Design review of a nanobody against a YwbE family protein

The starting design was a 120-residue nanobody (VHH), modelled against a YwbE family protein.

Target: MRKKPEFHDRVQKVAERDGRQRSGICPGAKVKIVRKQDQATGRTTEGRVKEVLTRSTYHPHGIKVRLEDGTIGRVKDVC

Starting design: QVQLQESGGGLVQPGGSLRLSCAASGFTFSSNNMYWVRQAPEKGLEWVSTITSDGGTTYYKDSVKGRFTVSRDNAKNTLYLQMNSLKPEDAAQYYCATILRVDGDLYMYRGQGTQVTVSS

Folding the sequences together gives this model.
Amino acid sequence: MRKKPEFHDRVQKVAERDGRQRSGICPGAKVKIVRKQDQATGRTTEGRVKEVLTRSTYHPHGIKVRLEDGTIGRVKDVC
Amino acid sequence: QVQLQESGGGLVQPGGSLRLSCAASGFTFSSNNMYWVRQAPEKGLEWVSTITSDGGTTYYKDSVKGRFTVSRDNAKNTLYLQMNSLKPEDAAQYYCATILRVDGDLYMYRGQGTQVTVSS
């Protein structure tokens, strides 16, 4: 069920959770990524963002990140 | 309802120190990452630091690493930022924040902020 924000002047939509907008992805965020070798299958790997690698504000295939375990991929979902 | 209230800002000289606090209520503080973000005049919001929900991992913007320390007390629902070796470029309104998922969107909740001014 979708719920609208109920709080006032200090609540701001910052991104969609689909991982295409850099503003929604901070170091420490829990995410699901797709590694380059998993692009054909769409298999996701879950982890915490250590570092955001994409410099642009938007990427159509997802913002590239490095996870704490060193794994690199493009964000598919922000958990 | 989510409430975040920052305090501890002020005027310091370059090289000085400040400790910011953030009182949180209206959500399960211990289950959520917390963030410090800042905004200087005529600039956008800038991420400064993250601390994970259990306090076990911390992250810092490169320019503050080694000078700033984020911490949290989950028993008191309080977030802290210790700022040492302050520089003029650190002057900004500092906000305590959390990011929550609502349907397919991400929303930042932040407080009113606290002003940090660094001048000689």
């Amino acid at each position: 069920m979708r719920k609208k924000p109920e709080f006032h002047d200090r609540v701001q939509k910052v991104a969609e959770r689909d991982g295409r907008q850099r503003s929604g992805i901070c170091p420490g965020a829990k995410v699901k990524i797709v590694r380059k070798q998993d692009q054909a299958t769409g298999r996701t790997t879950e982890g915490r963002v250590k570092e955001v690698l994409t410099r642009s504000t938007y990427h159509p295939h997802g913002i590239k990140v490095r996870l704490e375990d060193g794994t690199i991929g493009r964000v598919k979902d922000v958990c | 309802q989510v409430q975040l209230q920052e305090s501890g800002g002020g005027l310091v000289q370059p090289g000085g120190s400040l400790r910011l606090s953030c009182a949180a209520s209206g959500f399960t503080f211990s289950s959520n990452n917390m963030y410090w973000v800042r905004q200087a005049p005529e600039k956008g919001l800038e991420w400064v630091s993250t601390i994970t929900s259990d306090g076990g991992t911390t992250y810092y913007k490169d320019s503050v690493k080694g000078r700033f320390t984020v911490s949290r007390d989950n028993a008191k629902n309080t977030l802290y930022l210790q700022m040492n070796s302050l520089k003029p470029e650190d002057a900004a309104q500092y906000y305590c924040a959390t990011i929550l998922r609502v349907d397919g969107d991400l929303y930042m909740y932040r407080g009113q902020g606290t002003q940090v001014t660094v001048s000689s």

Numbering is sequential along each chain, not by an antibody scheme. The binder's CDR3 ran alongside a target strand, with backbone hydrogen bonds spanning target Arg10 to Arg17. Binder Asn33, Tyr35, Trp47, Thr50 and Tyr59 gathered around a second patch, target Cys26 to Gly28. All structures and effects on binding described here came from computation, not experiment.

The first candidate carried N33D in CDR1, and predicted affinity worsened. Binder Asn33 had hydrogen-bonded to the backbone of target Gly28, whereas aspartate formed a salt bridge with target Arg48. The backbone bond from binder Gly104 to target Arg17 also disappeared, so the new charge pair apparently did not repay the losses.

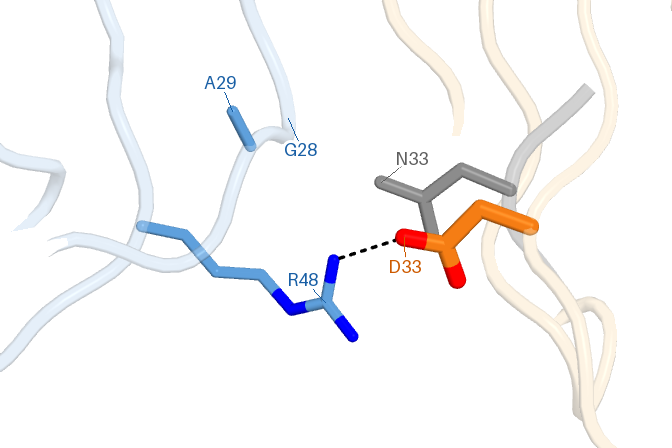
N33D is shown with target Gly28, Ala29 and Arg48, the old side chain gray, the new one orange and target residues blue. In every panel, a dashed line is a polar contact in that particular model; the text counts only contacts that most of the models share.

The binder was changed by T50Y in CDR2, and predicted binding was severely impaired. Threonine had rested against target Pro27 and hydrogen-bonded to its backbone. The variant could not be placed reliably, perhaps because the ring was too large for that close approach.

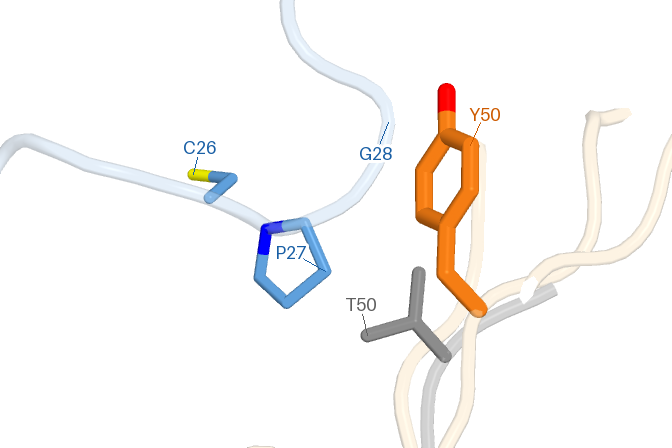
T50Y is shown with target Cys26, Pro27 and Gly28.

The CDR3 variant V102I was compared with the parent sequence, the best design so far, and its computed binding was better. Valine had touched target Lys3, while isoleucine found no lasting partner, so the contacts did not explain the gain. The change was carried forward.

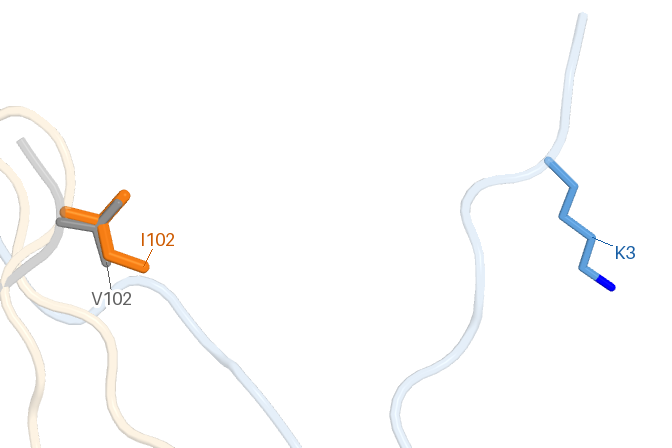
V102I is shown with target Lys3.

With T52D in CDR2, the binder was expected to bind far less readily. Threonine had lain against target Arg48. Although aspartate might in principle pair with arginine, no dependable binding geometry emerged.

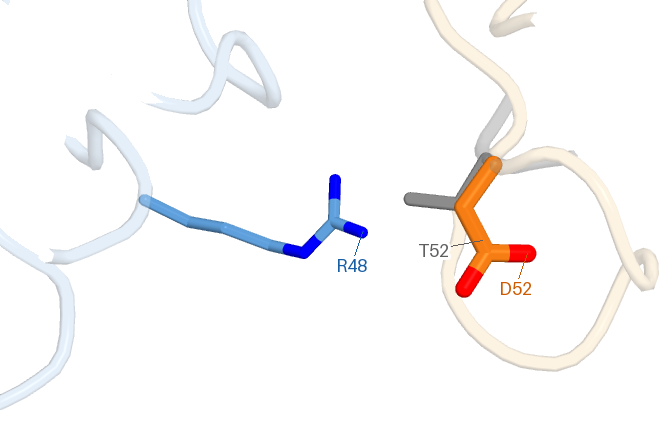
T52D is shown with target Arg48.

The binder bearing T52M was predicted to stick far worse than the parent sequence. Methionine touched target Gly28 and Arg48, and binder Arg101 gained hydrogen bonds to the target's C-terminal backbone. However, binder Asn33 and Gly104 lost their bonds to the target backbone, and binder Asp62 neared the like-charged target Glu51. Together, the two replacements suggested that position 52 suited a small, neutral side chain.

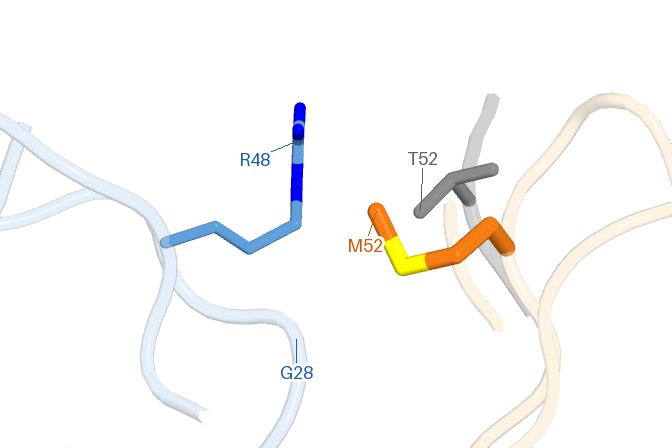
T52M is shown with target Gly28 and Arg48.

T50Y was tried again, now alongside Ile102, and predicted affinity fell sharply. The change removed the hydroxyl available to the backbone of target Pro27, and the complex was once more uncertain.

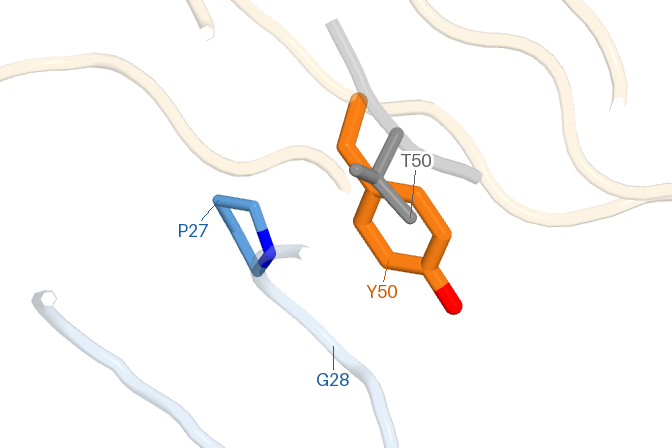
T50Y is shown with target Pro27 and Gly28.

Changing CDR3 by Y107P+Y109R greatly impaired modelled binding. Both tyrosines had contacted target Val11, with Tyr107 also reaching target Lys13, and the variant had no reliable placement. Proline may have distorted the paired backbone, and arginine may have suited the valine poorly, but neither change was tested alone.

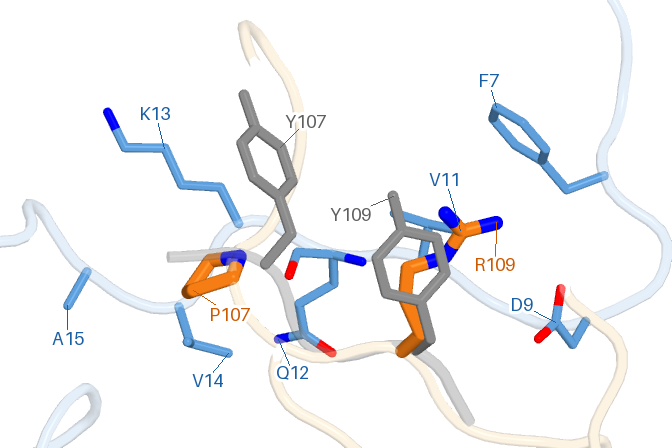
Y107P+Y109R is overlaid on the earlier pose beside target Val11, Gln12 and Lys13.

The CDR3 variant I99E+R101N was computed to bind far worse than the parent sequence. Binder Ile99 had only grazed target Cys26, while binder Arg101 had leaned on the like-charged target Arg17. No trustworthy complex resulted. Putting a charge in place of a hydrophobic residue may have been costly, though this candidate could not separate the two changes.

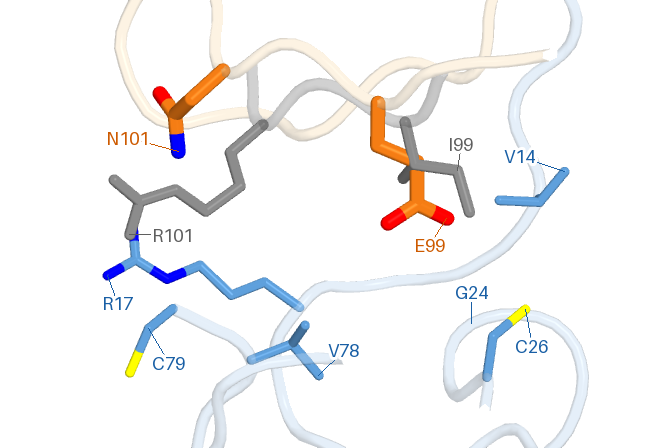
I99E+R101N is overlaid on the earlier pose beside target Arg17, Gly24 and Cys26.

With L106W in CDR3, the binder was predicted to engage far less readily. Leucine had nestled among target Ala15, Arg17, Gly24 and Val78, its backbone bonded to target Val14 and Ala15. The variant lacked a convincing fit, plausibly because tryptophan overfilled this pocket.

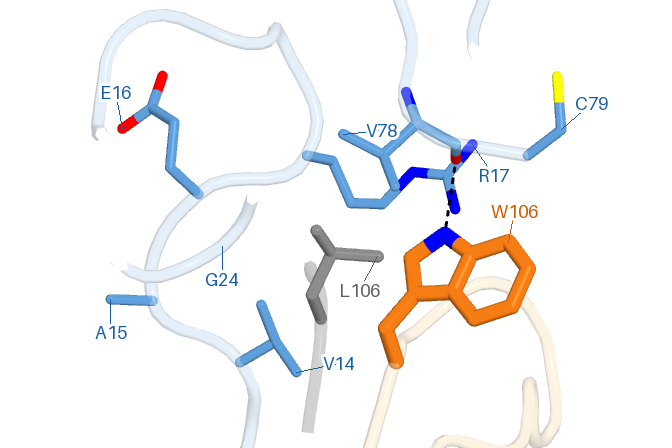
L106W is shown with target Ala15, Arg17, Gly24 and Val78.

The binder bearing R101N+D105A in CDR3 was expected to stick better than the parent sequence. Asn101 kept the contact with target Arg17 without the like charge, and its backbone hydrogen-bonded to target Arg2. Ala105 still touched target Lys13, giving up aspartate's salt bridge to it but also removing a negative charge near target Glu16. Relief of repulsion was a plausible cause, though neither change could be credited alone. Both were carried forward, and the result cast suspicion on I99E in the earlier pair.

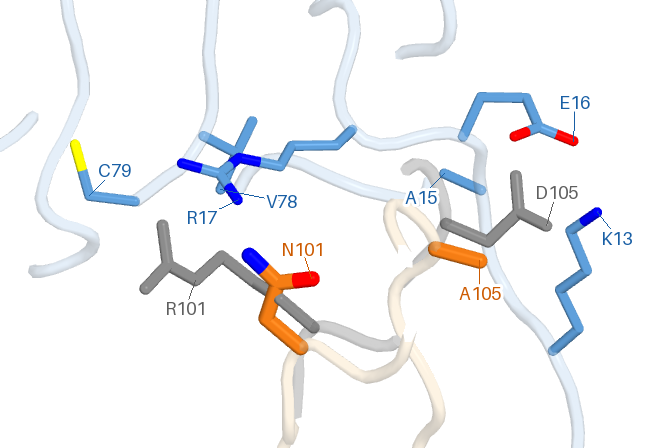
R101N+D105A is shown with target Lys13, Glu16 and Arg17.

The next candidate carried M108Y in CDR3, and predicted affinity dropped steeply. Tyrosine preserved methionine's backbone bond with target Gln12 and added contact with target Val14, so the contacts left the loss unexplained.

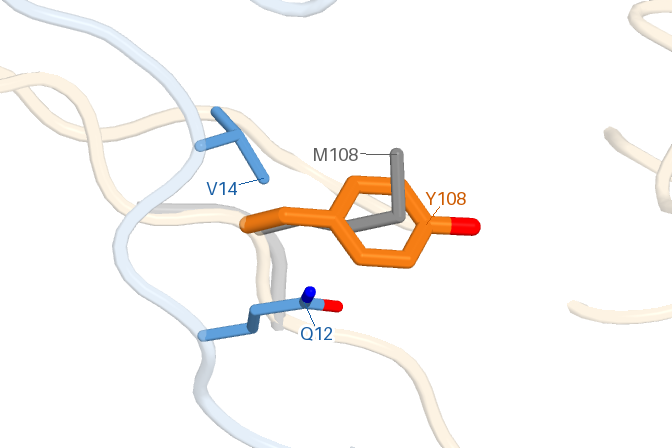
M108Y is shown with target Gln12 and Val14.

The binder was changed by S53E in CDR2, which enhanced modelled binding. Serine had made no consistent target contact, whereas glutamate formed salt bridges with target Lys30 and Arg48. It probably helped by complementing this basic patch without sacrificing an existing contact. The change joined the parent sequence.

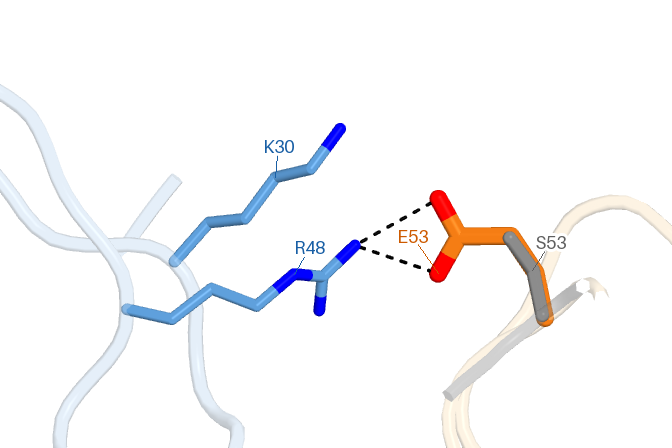
S53E is shown with target Lys30 and Arg48.

Set against the parent sequence, the CDR2 variant Y59E had far worse computed binding. Tyrosine had covered target Pro27, Gly28 and Glu68 and hydrogen-bonded to the last. The variant could not be positioned with confidence, likely because it lost the ring and brought a negative charge toward that acid.

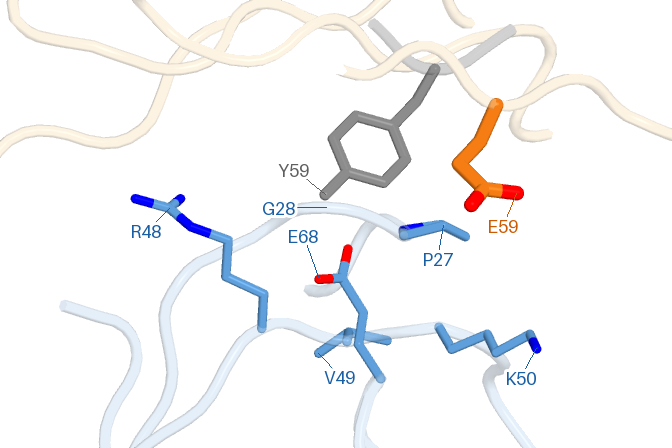
Y59E is shown with target Pro27, Gly28 and Glu68.

With L106N, the binder was expected to bind far less readily. The backbone bonds to target Val14 and Ala15 survived, but leucine's pocket contacts vanished. Elsewhere, binder Met108 gained contact with target Val14, and binder Thr50 no longer rested on target Pro27. Backbone pairing seemed insufficient without a nonpolar side chain filling the pocket.

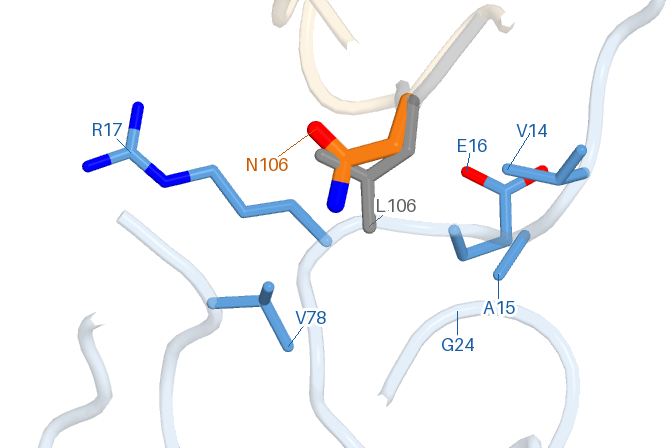
L106N is shown with target Val14, Ala15, Arg17, Gly24 and Val78.

The binder bearing T57N in CDR2 was predicted to stick about as well as the parent sequence. Both side chains merely brushed target Glu68, consistent with a peripheral position, and threonine was retained.

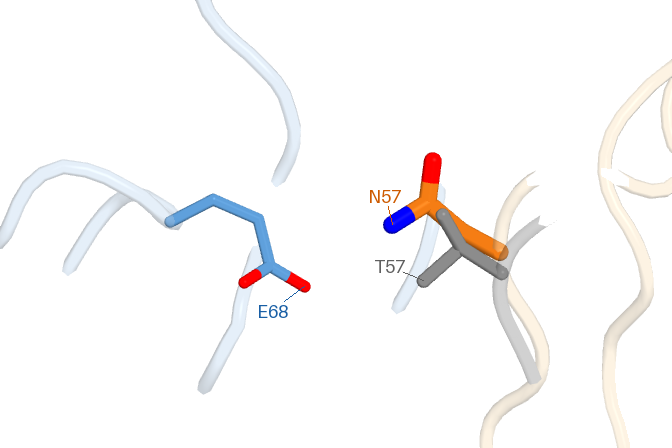
T57N is shown with target Glu68.

Another candidate carried L106D, and predicted affinity worsened greatly. No reliable complex was obtained. Aspartate would have put a charge where leucine met target Ala15 and Val78, and the three replacements together suggested a pocket selective for both size and nonpolar character.

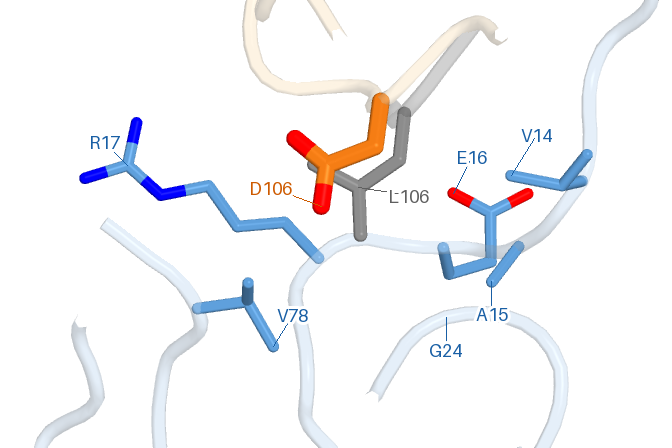
L106D is overlaid on the earlier pose beside target Ala15, Glu16, Arg17 and Val78.

The best design overall carried S53E+R101N+V102I+D105A. It was predicted to bind far better than the starting design, with a confidently modelled interface.

Final design: QVQLQESGGGLVQPGGSLRLSCAASGFTFSSNNMYWVRQAPEKGLEWVSTITEDGGTTYYKDSVKGRFTVSRDNAKNTLYLQMNSLKPEDAAQYYCATILNIDGALYMYRGQGTQVTVSS

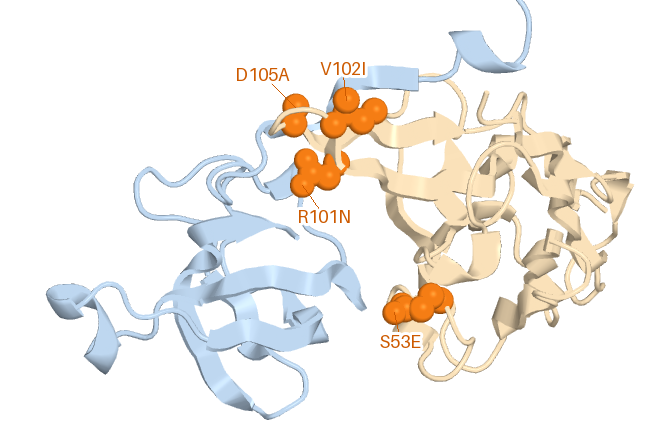
The final complex is shown with the target pale blue, the binder pale orange and side chains that differ from the start as orange spheres.

The predictions favored keeping both contact patches intact. Along the target strand, that meant backbone pairing through binder Gly104, Leu106, Met108 and Arg110, with a medium-sized hydrophobic side chain at 106, methionine over tyrosine at 108, and the Tyr107 and Tyr109 pair over target Val11. Around target Cys26 to Gly28, it meant a neutral amide at binder position 33, small threonines at 50 and 52, and a hydrogen-bonding aromatic ring at 59. Binder Tyr35 and Trp47 also lined this patch but were never varied.

Around that core, the predictions favored glutamate at binder position 53 facing target Lys30 and Arg48, neutral residues at 101 and 105 taken together, and isoleucine at 102. They argued against added bulk at 50, 52 or 106, polar side chains at 106, and acids in place of the established contacts at 33, 52 or 59, even where a target arginine lay nearby.